The target is a heme-binding protein from a Dehalococcoidia bacterium, or possibly one domain of it. Its site comprised an exposed strand edge, the helices on either side and nearby loops, with a mix of hydrophobic and charged side chains.

Target sequence: MPLEYNVLELAEAQKLVDVAIDYVSKNNLPPAAIVVCDKFGEILAGARMDGCSHMYWHSAHRKAYSSAIFERDTEGLIDFWAGQERNGHKGPMDWNDTMLTTLSGGLVVCNGVGDGPYGGFAVVGGIGVSTEEPADEYRIAEVAIESLGDGFRHRRDWN

The starting design was a 64-residue minibinder: DDEYDEDSLIILIRDRSGQETYVRVPFTGERQRVRDAAGNEYEAVASRSEDGEVAYRFAIRRLN

The binder's fifth strand paired with that edge through backbone hydrogen bonds to target Leu44, Gly46 and Arg48. Every structure and outcome here was computed, and none was measured. Each mutant was made from and compared with the parent, the best design up to that point.

## Asp1Lys and Arg16Glu

Binder Asp1 hydrogen-bonded to target His58, while binder Arg16 lay against target Phe40 and formed a salt bridge with Glu42. Reversing both charges weakened predicted binding. Lys1 only grazed the target's Trp57, and Glu16 held no contact, perhaps repelled by its Glu42. Either edit could have been responsible.

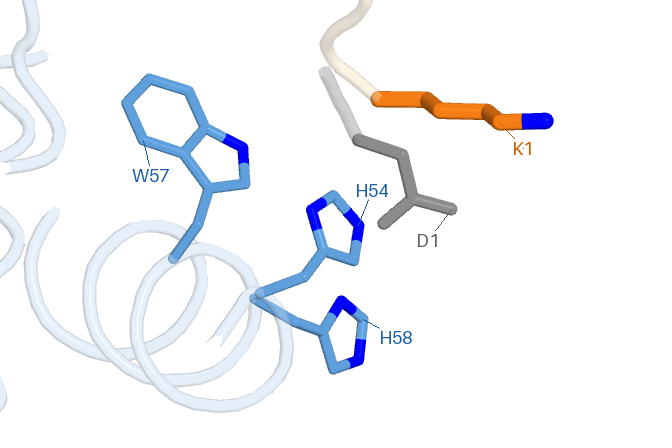
Asp1Lys near target His54, Trp57 and His58, with the old side chain gray, the new one orange and target residues blue. Here and below, any dashes link polar atoms that lie close in one sampled model; some don't hold up in repeat predictions, and the text doesn't count them.

## Glu53Phe

In the loop before the fifth strand, binder Glu53 hydrogen-bonded to target Ser25 and made a backbone bond with Asp50. Predicted affinity decreased sharply with phenylalanine. The backbone bond survived but the Ser25 bond did not, suggesting that a nonpolar ring suited this polar spot poorly.

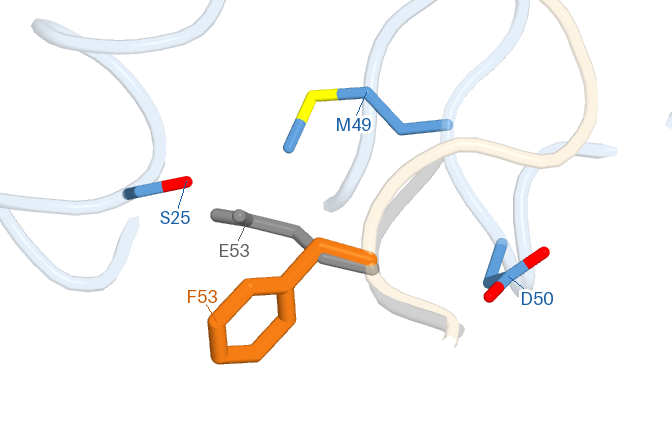
Glu53Phe beside target Ser25, Met49 and Asp50.

## Arg31Lys

Binder Arg31, in another loop, brushed Leu10, Ala11 and Gln14 on a target helix. Lysine left predicted binding essentially unchanged. It only skimmed the target's Leu10, so one loosely engaged cation had apparently replaced another.

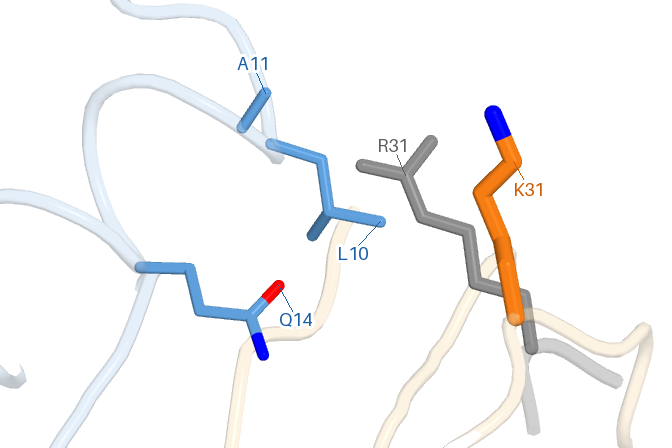
Arg31Lys near target Leu10, Ala11 and Gln14.

## Arg31Tyr

The same lightly touching arginine became tyrosine. Predicted affinity increased, and this mutant became the parent. Tyr31 rested on target Leu10 and hydrogen-bonded to Gln14, while binder Glu53 picked up target Met49. A ring with a polar tip probably matched the helix's adjacent nonpolar and amide side chains.

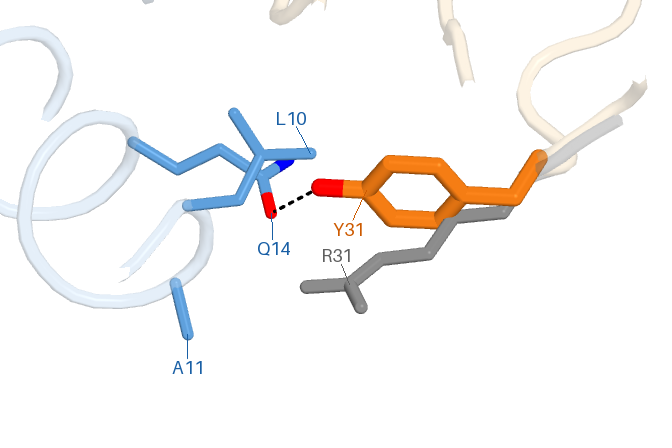
Arg31Tyr with target Leu10, Ala11 and Gln14.

## Leu12Pro and Glu20Asp

Binder Leu12, in the first strand, made glancing contact with target Ile43; Glu20, in the second, had no steady partner. Together the edits were predicted to stabilize the complex, and both were carried forward.

Pro12 nestled against target Trp57 and His61, while Asp20 stayed out of contact. Binder Glu3 gained a salt bridge to target Arg48 and packing on His54, and binder Glu53 shifted from target Met49 to Ile21. Proline often sits well against aromatic rings, a plausible explanation, but neither edit was tried alone.

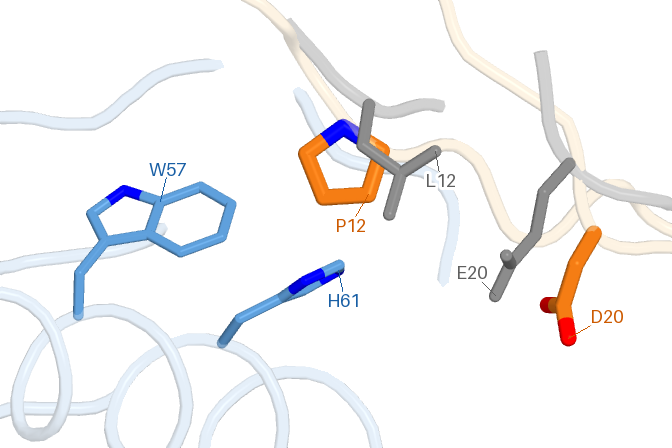
The Leu12Pro and Glu20Asp mutant near target Trp57 and His61.

## Arg62Gly

At the end of the fifth strand, binder Arg62 formed a salt bridge with target Glu42. Glycine was expected to hurt binding. It kept no steady contact, so the lost charge pair was a likely cause, possibly along with a more flexible strand.

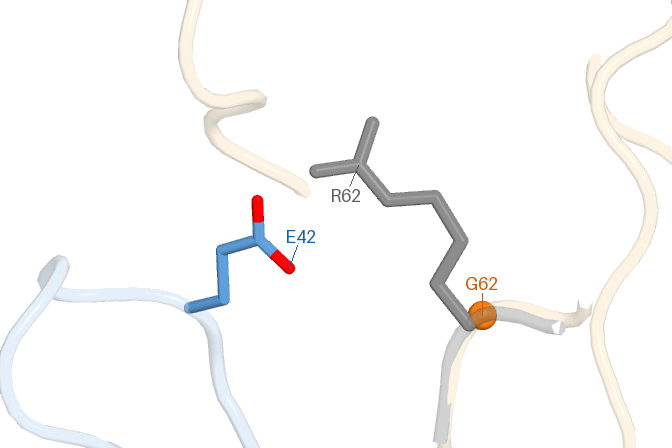
Arg62Gly opposite target Glu42.

## Phe58Tyr

Binder Phe58 sat among target Ile43, Ala45, Gly46 and Trp57, with a backbone bond to Gly46. Adding a hydroxyl was predicted to destabilize the complex. Tyr58 kept all those contacts and even hydrogen-bonded to the target's Trp57. That bond may not have repaid the cost of burying a polar group in a hydrophobic pocket.

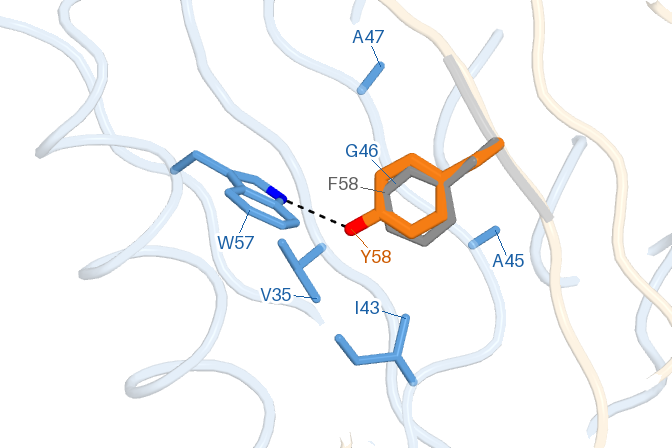
Phe58Tyr among target Val35, Ile43, Ala45, Gly46, Ala47 and Trp57.

## Asp15Trp

Binder Asp15, in the first strand, lay just within reach of target Glu42. With tryptophan there, predicted binding was weaker. The indole gained no real contact, and binder Pro12 lost its packing on target Trp57, so the bulk may have displaced the strand.

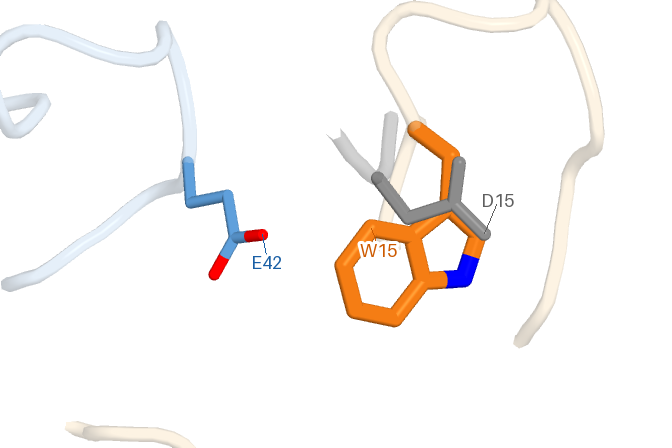
Asp15Trp near target Glu42.

## Arg62Ala

Alanine replaced binder Arg62, the salt-bridge partner of target Glu42. Predicted affinity decreased, and Ala62 scarcely reached the glutamate. Since alanine is less flexible than glycine, the missing arginine side chain best explained both results.

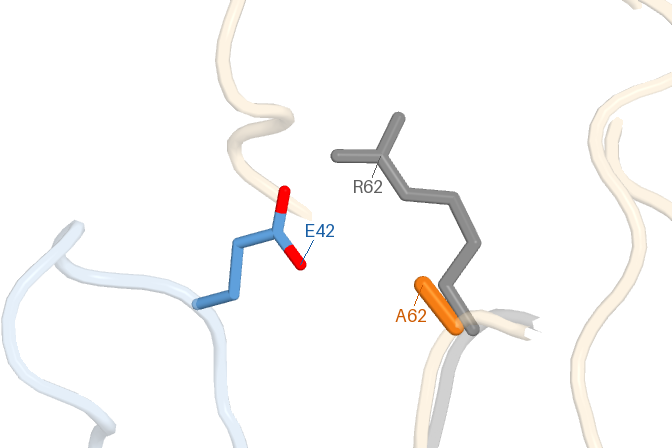
Arg62Ala opposite target Glu42.

## Tyr31Ile

Binder Tyr31, which touched target Leu10 and bonded to Gln14, became isoleucine. This edit was expected to hurt. Ile31 held neither partner, and new contacts from binder Pro12 to target Ile43 and binder Ala55 to target Asp50 did not compensate. Hydrophobic character alone seemed insufficient here.

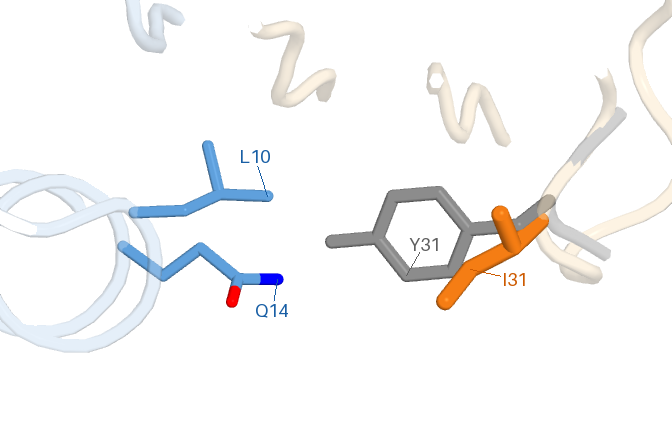
Tyr31Ile near target Leu10 and Gln14.

## Glu53Asp and Arg57Val

Binder Glu53 contacted target Ile21, Ser25 and Asp50, while binder Arg57 paired with target Asp18 and lay across Ala47. Predicted binding was far weaker for the double mutant. No reliable bound arrangement emerged, so its contacts could not be read. Shortening both side chains may have removed neighboring anchors, but their separate effects remained unknown.

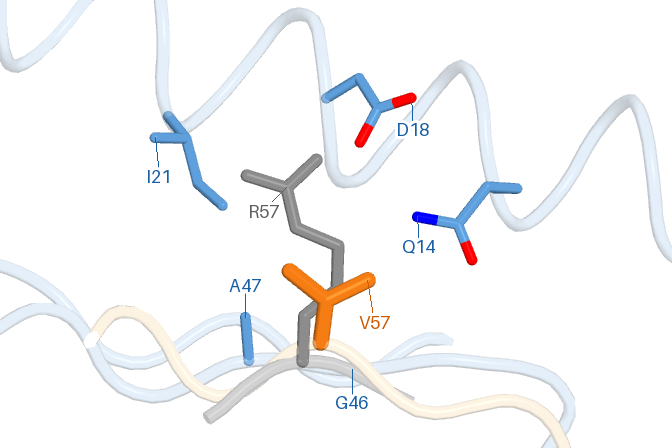
Arg57Val with target Gln14, Asp18, Ile21, Gly46 and Ala47.

## Glu3Asp and Tyr31Pro

Binder Glu3 formed a salt bridge with target Arg48 and leaned on His54 and Trp57; binder Tyr31 engaged target Leu10 and Gln14. The two edits left predicted affinity about level, and the parent stayed. Asp3 kept the salt bridge and the tryptophan contact, but Pro31 had no stable partner. The contacts did not explain why losing tyrosine was tolerated this time.

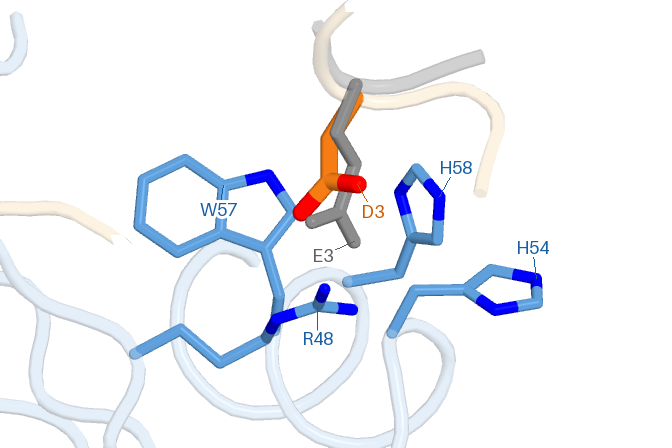
Glu3Asp beside target Arg48, His54, Trp57 and His58.

## Arg14Tyr

From the first strand, binder Arg14 packed against target Tyr65 and Met99, formed a salt bridge with Asp97 and hydrogen-bonded to Thr98. Tyrosine was predicted to destabilize the complex. It retained the packing but offered target Asp97 only a neutral hydrogen bond and dropped Thr98, while binder Pro12 left target Trp57. The positive charge probably mattered.

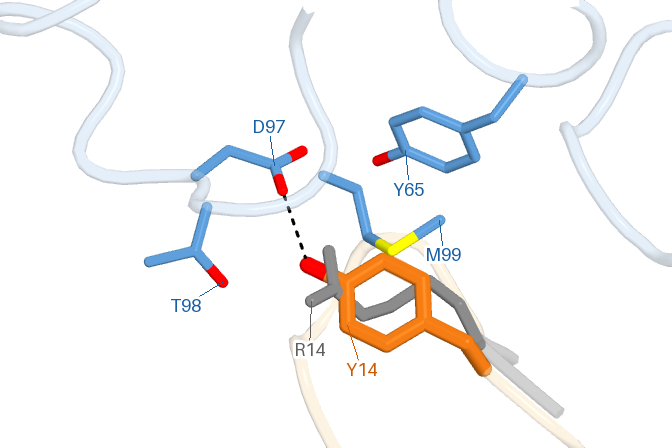
Arg14Tyr among target Tyr65, Asp97, Thr98 and Met99.

## Glu53Arg

Binder Glu53, against target Ile21 and bonded to Ser25 and Asp50, had its charge reversed. Predicted binding was about as strong as before, and the edit was not kept. Arg53 preserved the backbone bond and traded the side-chain contacts for a salt bridge with target Asp22. A long polar side chain of either charge could apparently find a partner here.

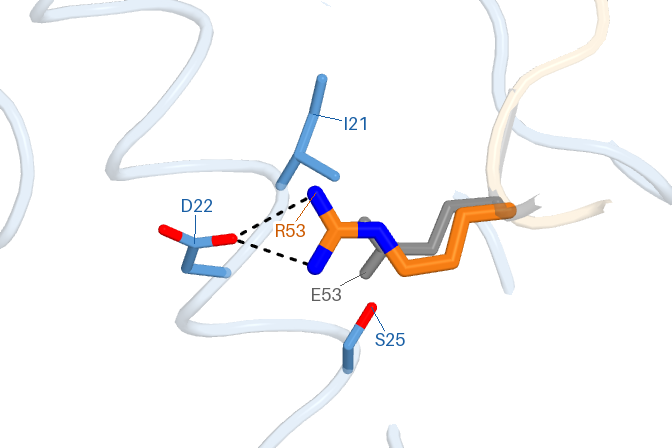
Glu53Arg beside target Ile21, Asp22 and Ser25.

## Val54Pro

Just before the fifth strand, binder Val54 covered target Ile21 and Met49. Proline decreased predicted affinity. It kept both contacts and added target Ala47, but binder Glu53 lost its packing on target Ile21 and its backbone bond with Asp50. The rigid ring likely bent the loop away from that pairing.

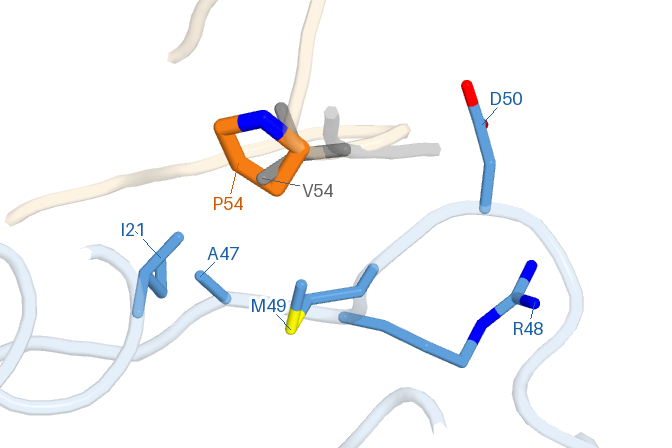
Val54Pro with target Ile21, Ala47, Arg48, Met49 and Asp50.

## Ala59Met

Binder Ala59, in the fifth strand, fitted against target Leu10 and Gln14. Methionine was expected neither to help nor to hurt, and the parent was retained. Met59 touched only the glutamine, and binder Tyr31 lost target Leu10, so the extra bulk seemed to rearrange the packing without improving it.

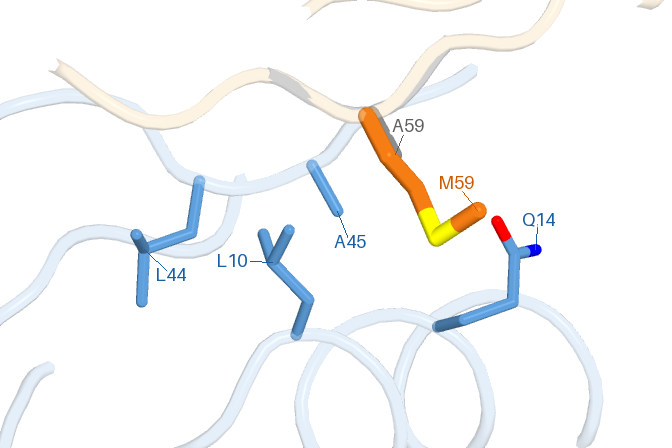
Ala59Met near target Leu10, Gln14, Leu44 and Ala45.

## Tyr31Glu and Arg62Met

These edits replaced binder Tyr31, on target Leu10 and Gln14, and binder Arg62, paired with target Glu42. The combination was predicted to destabilize the complex severely. Neither new residue made a lasting contact, and binder Arg14 slipped off target Met99. Losses at separate anchors may have added up, though neither edit was isolated.

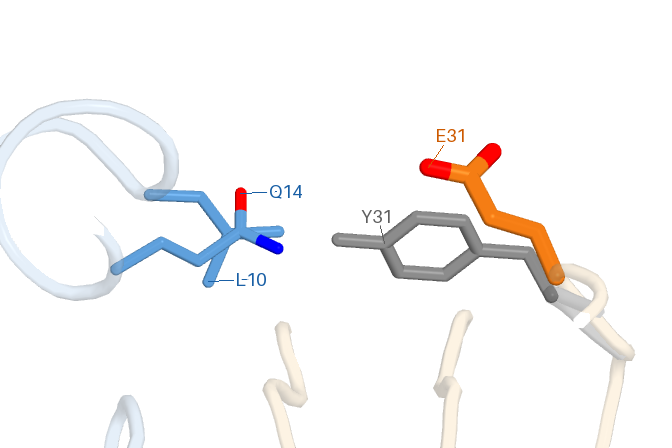
Tyr31Glu near target Leu10 and Gln14.

## Tyr56Phe

Binder Tyr56 packed against target Ala47, Arg48 and Trp57, with a backbone bond to Arg48 and a hydrogen bond to Trp57. Removing its hydroxyl made predicted binding stronger, and the edit was kept. Phe56 lost only the hydrogen bond to the tryptophan. As at binder position 58, burying the hydroxyl probably cost more than its bond returned.

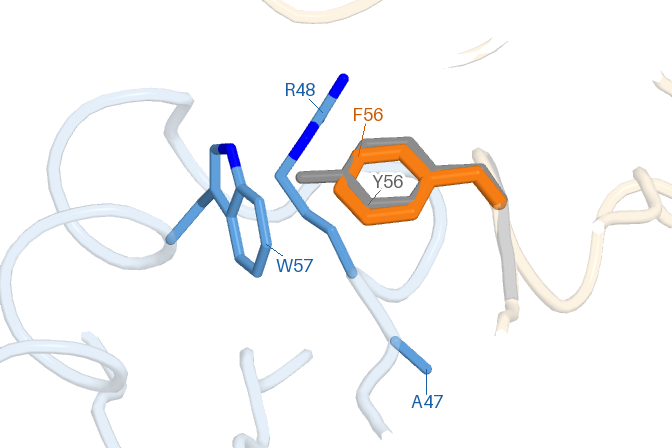
Tyr56Phe against target Ala47, Arg48 and Trp57.

## What the predictions favored

The best design carried Leu12Pro, Glu20Asp, Arg31Tyr and Tyr56Phe. Its interface was modelled with confidence, and its predicted binding was far stronger than the starting design's.

Final sequence: DDEYDEDSLIIPIRDRSGQDTYVRVPFTGEYQRVRDAAGNEYEAVASRSEDGEVAFRFAIRRLN

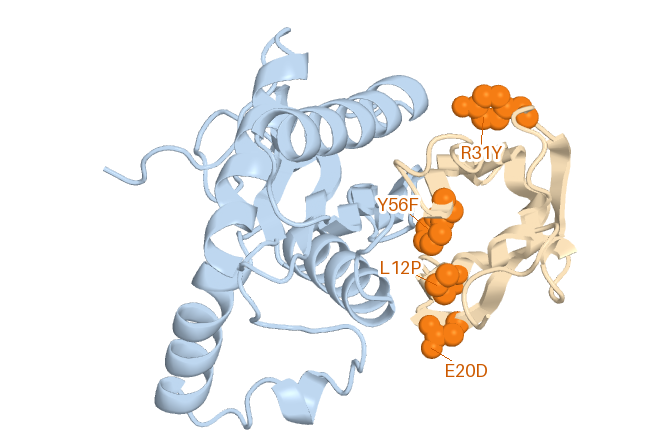
The final complex, with the target pale blue, the binder pale orange and side chains that differ from the start as orange spheres.

The predictions favored a binder strand paired with target Leu44, Gly46 and Arg48, presenting phenylalanines at positions 56 and 58 to the hydrophobic surface around target Trp57. Binder Pro12 joined that cluster, although its contribution was never separated from Asp20's. On the other side, binder Val54 covered target Ile21 and Met49, and tyrosine was the best single edit at binder position 31, meeting target Leu10 and Gln14.

Around this core, the models favored binder arginines facing target acids: Arg14 with Asp97, Arg62 with Glu42 and, on evidence from double mutants only, Arg16 with Glu42 and Arg57 with Asp18. Binder position 3 kept an acid opposite target Arg48, and position 53 suited a long polar side chain.

On the binder, the predictions argued against stripping those arginines, adding hydroxyls at 56 or 58, and placing tryptophan at 15, phenylalanine at 53 or proline at 54.